Client: My target is a GFA family protein from Mesorhizobium, possibly just one domain of it.

Target sequence: MAHDPIDTLGKATRHNMLVKAECSCGNVRYCRSADLMMVYGGGADPLKLKFDCSRCKPQITITLLEVHPEHLPKRLMIHKPMKGPDGKIHWHTERFRG

Starting minibinder sequence: SEEEEEEEDDDERLMFLLMMILEYSYEQLEQFARNFVDDFDDVDELERYIRRIERVIRRRRLNTPKTRYMIRLLRELLREKKKKQQ

Co-folded model of the target and the binder:
Amino acid sequence: MAHDPIDTLGKATRHNMLVKAECSCGNVRYCRSADLMMVYGGGADPLKLKFDCSRCKPQITITLLEVHPEHLPKRLMIHKPMKGPDGKIHWHTERFRG
Amino acid sequence: SEEEEEEEDDDERLMFLLMMILEYSYEQLEQFARNFVDDFDDVDELERYIRRIERVIRRRRLNTPKTRYMIRLLRELLREKKKKQQ
């Protein structure tokens, strides 16, 4: 507990962390901190991000995960936000490679 | 040798981060670099991190047009950040 808290997406990116968003309905999304930083900014608090669930409007639990590069699961799918020219955020899914 | 092991672990994490951002477009790389630099309060820490990136690029043979562009941009942003502290 003597570590500097990871309270910004910039800090989470430096540690190559994943942001896990879990909906009470059981849906889970994993995002790269760097991908989130591109949309929400480096100063944004990853634990205060807003995620929508397509099935319901439930409580979302957000967790930061440190991932060891050599033991990364190859079947993991990543959700990646991208801001379109209309200013709206569109989400893509891709295979997590690191 | 304990210091060397910790540096290699940190360099490996940085290598995977670099491999991920190499899939970004040049526009996305610029946006990434600006957000990344803005989150640093200490310019000396930022400069040390950039030197680590340069070392990893060299050791892992990741010297590509994108990584060269990213380094040039990061160093320009570092210069700008140093000026604002004066």

Where is the site?

Consultant: It centers on two helical stretches of the target, one carrying T13 and R14, the other A34, D35, M37 and M38, with R32 on a strand. All structures and binding changes here are a model's predictions, not measurements. Each design is compared with the template, the best so far, which begins as your starting binder.

Client: Binder F40, in a loop, lies against target R14. What would you anticipate for F40Y?

Consultant: A predicted decline. The model cannot place this variant confidently, so the contacts don't reveal why an added hydroxyl matters.

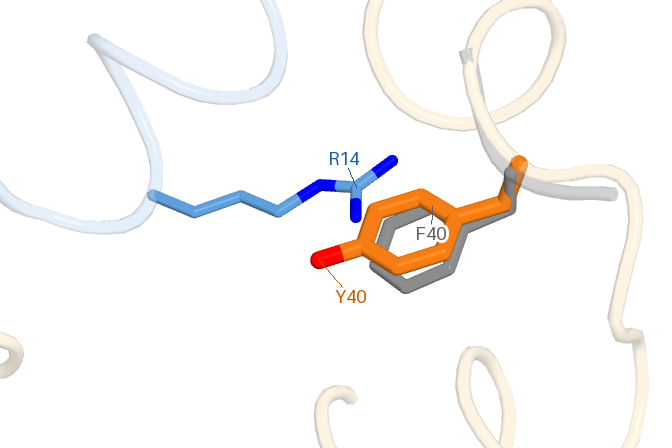
F40Y overlaid on the template's pose near target R14, with old side chains gray, new ones orange and target residues blue. Each close-up shows one of several predicted models, with close polar atoms joined by dashes; some don't hold up in repeat predictions, and the text doesn't count them.

Client: In the binder's first helix, E12 has no steady partner and F16 touches target P69. Does E12V/F16Y/F40H bind more or less avidly?

Consultant: Less avidly, by prediction, and with no reliable pose. All three changes put together leave the cause open, though two disturb existing contacts.

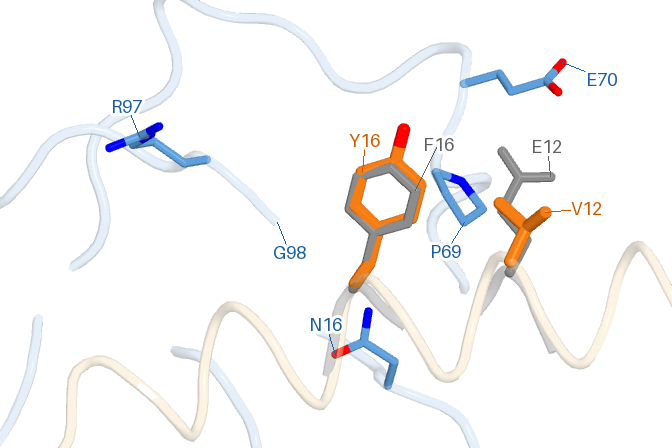
E12V and F16Y overlaid on the template's pose near target N16, P69 and G98.

Client: Binder Q28, in the second helix, rests on target M38, and Y49, in the third, hydrogen-bonds to target R14's backbone. What is the net effect of Q28H/Y49R?

Consultant: A net loss in predicted binding, with the placement uncertain. Arginine beside R14 might be repelled, but the histidine could also be responsible.

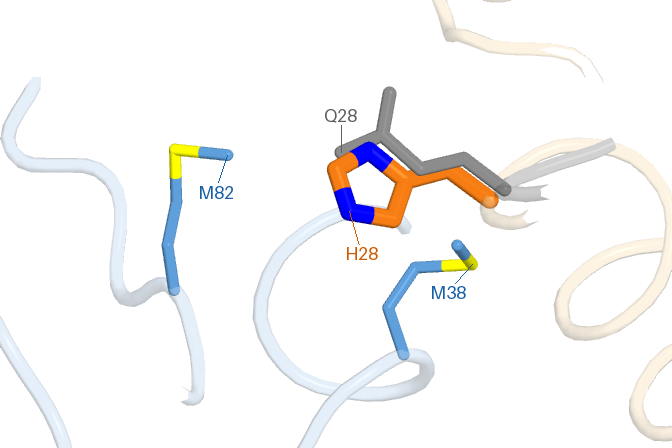
Q28H overlaid on the template's pose near target M38 and M82.

Client: Binder R13, next to the unengaged E12, only grazes target N16 and E66. True or false: E12W/R13Y changes binding very little.

Consultant: True, in the model. W12 reaches target P69, and Y13 lies against H15 and N16, yet the extra aromatic contact brings no clear gain. The template stays.

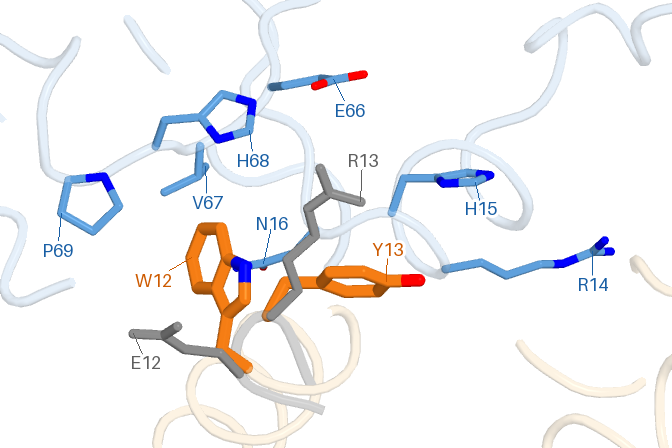
E12W and R13Y near target H15, N16, E66 and P69.

Client: Binder F32, in the second helix, sits against target T13, M37 and M38. Does F32N outperform the template?

Consultant: No, it is predicted to underperform, and no dependable pose emerges. A small polar amide is probably a poor substitute for a ring against two methionines.

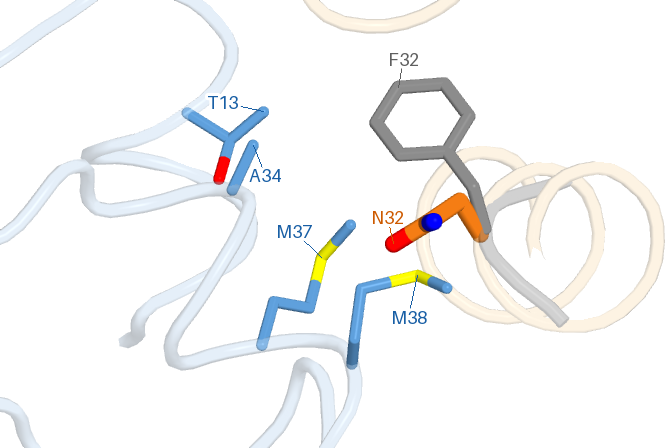
F32N overlaid on the template's pose near target T13, A34, M37 and M38.

Client: Does E12L/F40W hurt or help, replacing the idle E12 and the ring on target R14?

Consultant: Neither, as modelled. L12 finds no steady partner, and W40 still lies on R14, although binder D39 loses its backbone hydrogen bond to that arginine. Tryptophan plausibly offers a similar flat face to pack against.

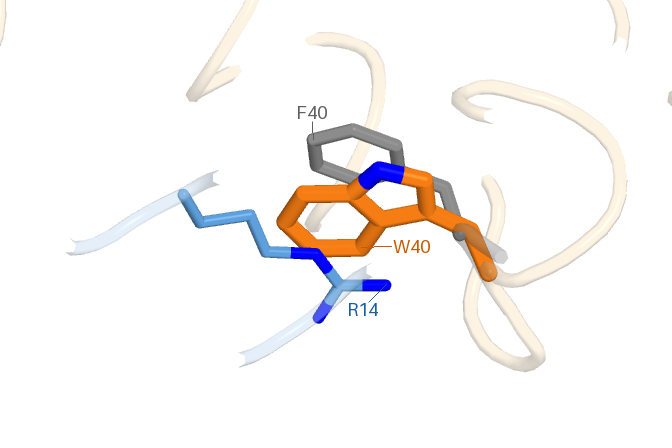
F40W beside target R14.

Client: What would you expect from F40A, which removes the ring that contacts R14?

Consultant: A decline in computed binding, with no trustworthy placement. A methyl group presumably covers too little of the arginine's long side chain.

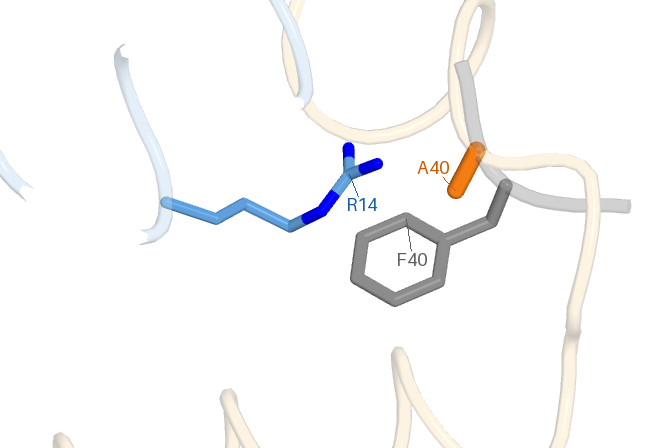
F40A beside target R14.

Client: Binder L17, in the first helix, touches target T13, while F40 covers R14. Is L17I/F40Y more or less avid than the template?

Consultant: It is predicted to be less avid, and its pose is unresolved. F40Y loses on its own, so this says little about isoleucine at 17.

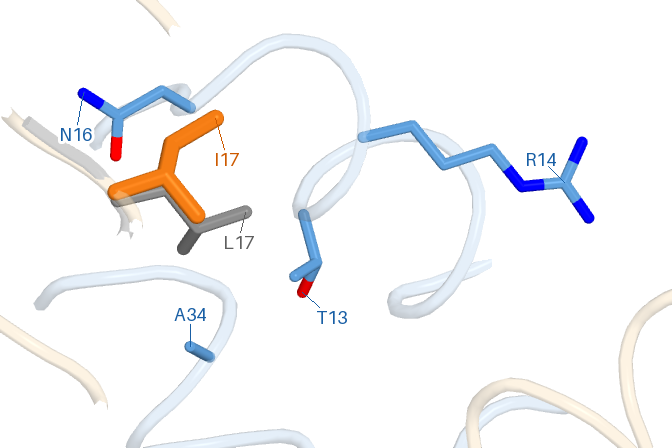
L17I overlaid on the template's pose near target T13, R14, N16 and A34.

Client: Binder Q28 and Q31 both touch target M38, and Q31 also hydrogen-bonds to its backbone. What is the net effect of Q28F/Q31N?

Consultant: A predicted loss, without a convincing pose. The ring may crowd M38, or the shorter amide may fall short of it; the pair doesn't separate these possibilities.

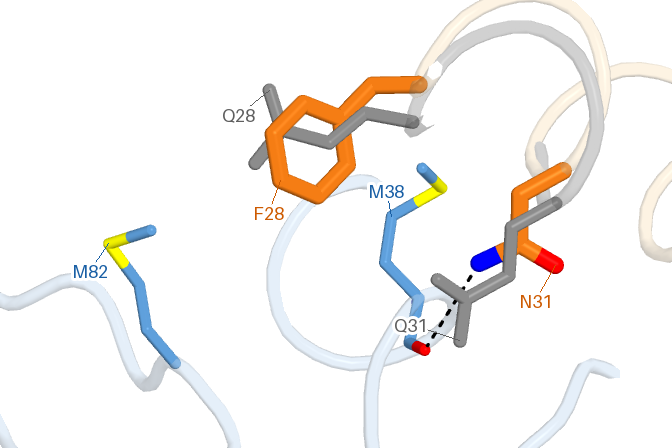
Q28F and Q31N near target M38 and M82.

Client: True or false: Q31K, replacing just the glutamine bonded to M38's backbone, makes little difference.

Consultant: True, by prediction. K31 loses the hydrogen bond but still lies along M38, which suggests the bond is dispensable when a long side chain keeps the packing. The template keeps Q31.

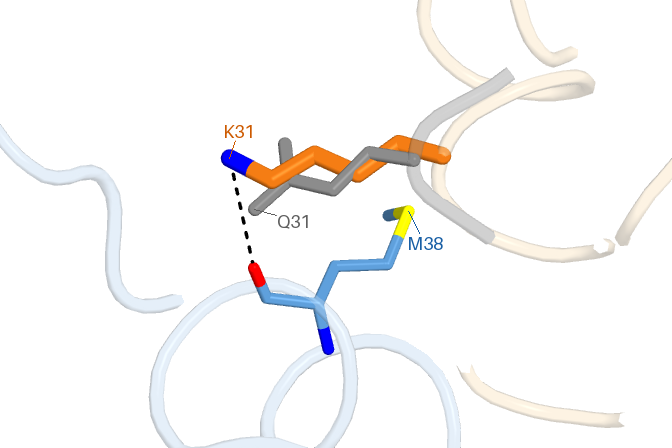
Q31K beside target M38.

Client: Back to binder F32, against target T13, M37 and M38. Does F32Y beat the template?

Consultant: No, it does worse in the model, which finds no secure placement. With asparagine also losing, I infer that this spot disfavors polar groups, even on a ring.

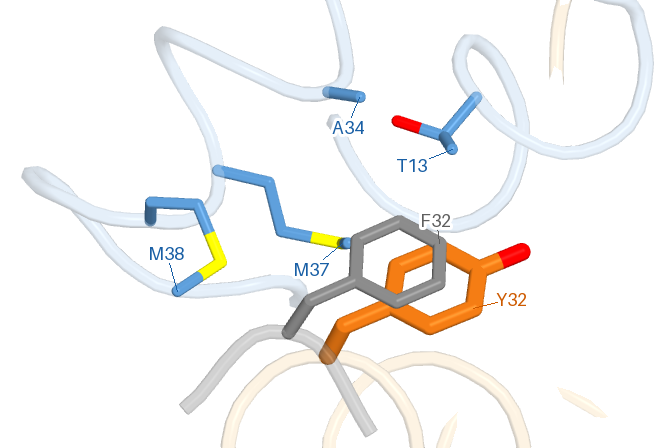
F32Y overlaid near target T13, A34, M37 and M38.

Client: Binder D9, in the first helix, has no steady contact, R13 skims target N16 and E66, and N35, in the second helix, touches M37. Does D9R/R13N/N35A hurt or help?

Consultant: It helps predicted binding and becomes the template. R9 remains unengaged, N13 brushes target N16 and V67, and A35 keeps the M37 contact. Binder F36 now reaches M37 too, while Q28 leaves M38. Alanine favors helices and may suit the methionine better than an amide does, but no single change can take the credit.

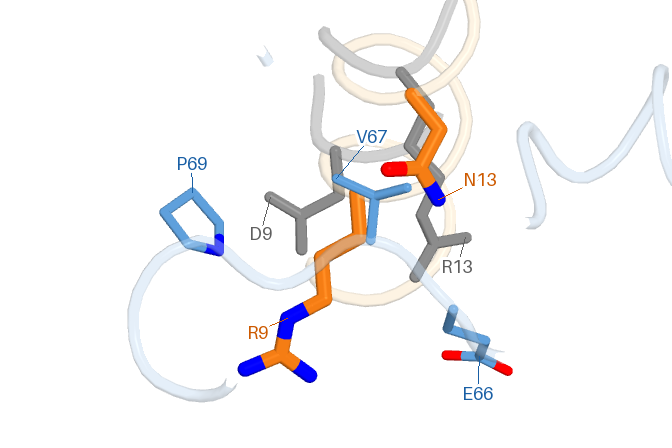
D9R and R13N, with target E66, V67 and P69.

Client: In this template, binder F40 still lies on target R14. What do you anticipate for F40A here?

Consultant: Again a predicted decline with an uncertain pose. The same result in two backgrounds strengthens the case that R14 needs the ring.

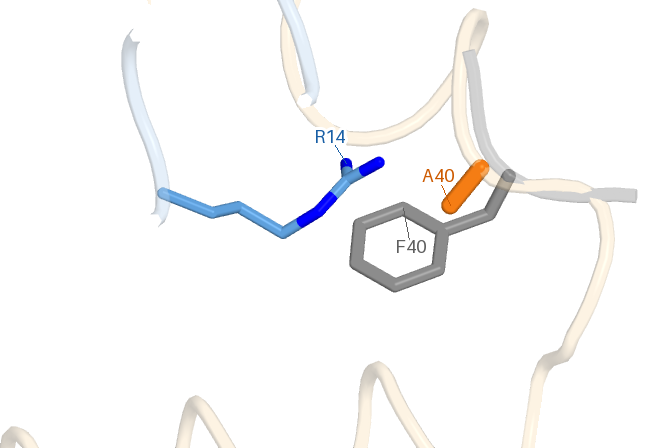
F40A next to target R14.

Client: Binder D39, in the second helix, forms a salt bridge with target R14, hydrogen-bonds to T8 and the K11 backbone, and touches G10 and G42. Does D39S bind more or less avidly?

Consultant: More avidly, the model predicts, so it is carried forward. S39 hydrogen-bonds to R14 and touches G42, and binder E23 gains a salt bridge with target R97. Aspartate's larger network may barely repay the cost of stripping water from its charge, though the contacts alone don't explain the gain.

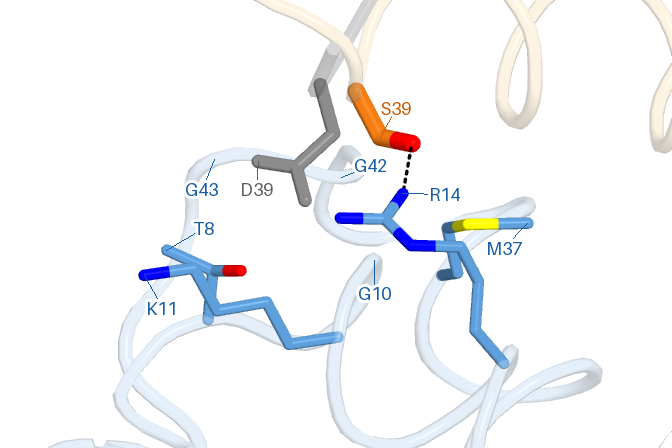
D39S among target T8, G10, K11, R14 and G42.

Client: Binder A35 touches target M37. What is the net effect of A35L?

Consultant: A net gain in predicted binding, giving a new template. L35 spans both M37 and M38, probably burying more of their nonpolar surface. Elsewhere, binder Q28 regains M38, Q31 bonds to its backbone and L17 reaches target N16, while F32, F36 and S39 lose contact with target A34, M37 and G42, respectively.

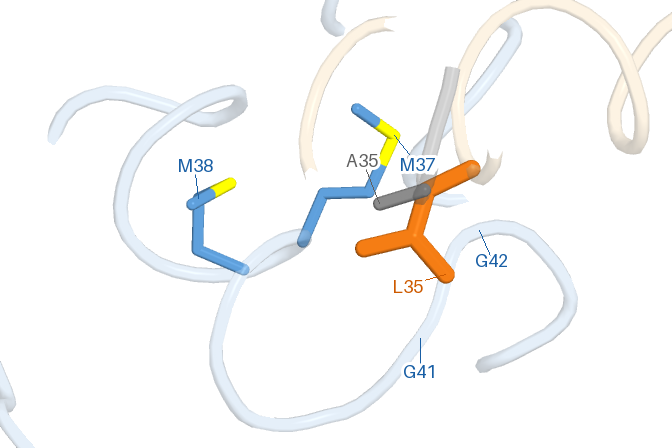
A35L near target M37, M38, G41 and G42.

Client: In the first helix, binder F16 now touches target G98, and M20 lies on R32 and A34. True or false: F16G/M20T changes binding very little.

Consultant: False; modelled binding improves, and both changes are kept. T20 packs against R32 and hydrogen-bonds to it, G16 only brushes target N16 and G98, and binder F36 regains M37. The hydroxyl may suit the arginine, or shedding bulk may let the helix settle; neither change is tested alone.

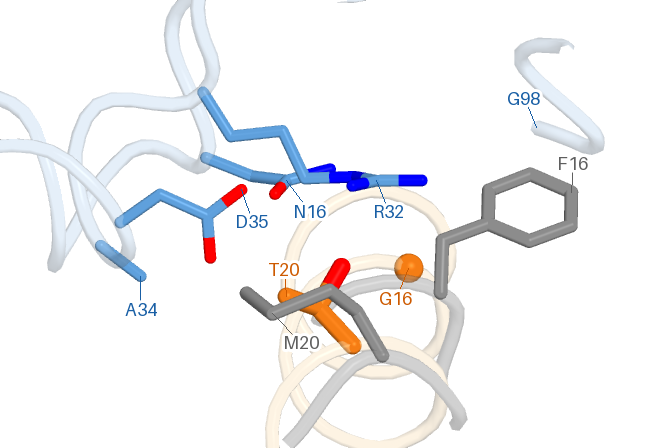
F16G and M20T near target N16, R32, A34 and G98.

Client: Binder S39 hydrogen-bonds to target R14 through both backbone and side chain. Does the reversal S39D outperform this template?

Consultant: No, they are predicted to perform alike, so serine stays. D39 restores the R14 salt bridge and the contacts with target T8, G10 and K11, while binder F36 loses M37. Serine's earlier advantage seems to depend on the background, and aspartate's extra bonds bring no gain in either.

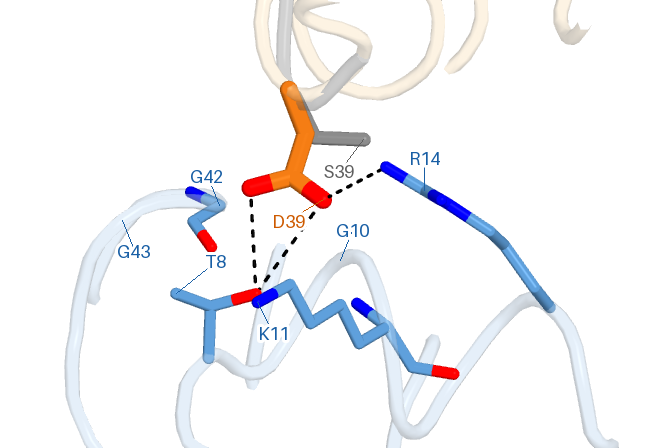
S39D among target T8, G10, K11 and R14.

Client: Binder Y24, in a loop, hydrogen-bonds to target D35 and leans on M38. Does Y24H hurt or help?

Consultant: It hurts, according to the prediction. H24 gives up both contacts and merely grazes target K80, and binder Q28 comes away from M38. Histidine is probably too short to do what tyrosine's ring and hydroxyl do together.

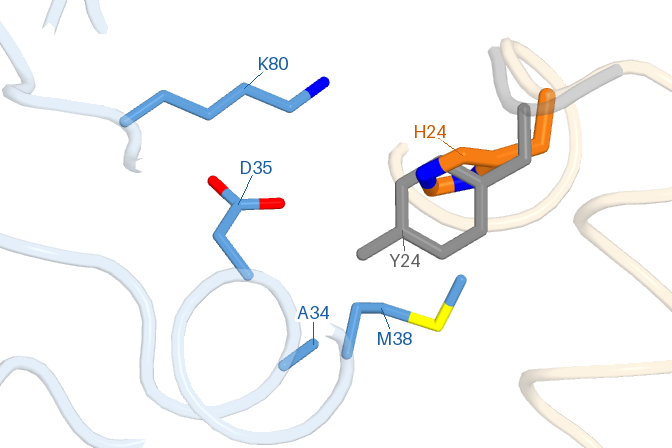
Y24H near target A34, D35, M38 and K80.

Client: Which design is best overall?

Consultant: The template carrying D9R/R13N/F16G/M20T/N35L/D39S. It has a confidently modelled interface and is predicted to bind far better than the starting binder.

Final sequence: SEEEEEEERDDENLMGLLMTILEYSYEQLEQFARLFVDSFDDVDELERYIRRIERVIRRRRLNTPKTRYMIRLLRELLREKKKKQQ

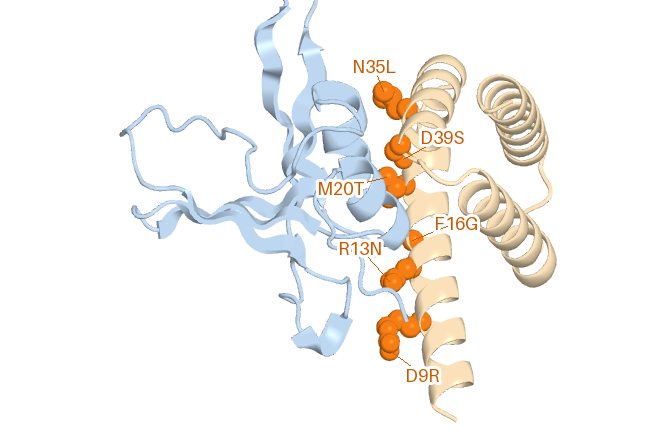
The final complex, with the target pale blue, the binder pale orange and side chains that differ from the start as orange spheres.

Client: So what does this target want from a binder?

Consultant: The predictions favor nonpolar cover for target M37 and M38, from phenylalanine at binder 32 and leucine at 35, supported by F36 and long side chains such as glutamine at 28 and 31. Tyrosine at 24 links that patch to target D35.

At target R14, they favor a large hydrophobic ring at binder 40, phenylalanine or perhaps tryptophan. Binder S39 and Y49 supply hydrogen bonds there and E45 a salt bridge, while aspartate at 39 is no better than serine. In the first helix, L17 contacts target T13 and N16, and threonine at 20, paired with glycine at 16, fits beside target R32.

They argue against asparagine or tyrosine at 32, alanine or tyrosine at 40, and histidine at 24. Extra aromatic bulk at 12 and 13 earns no predicted benefit.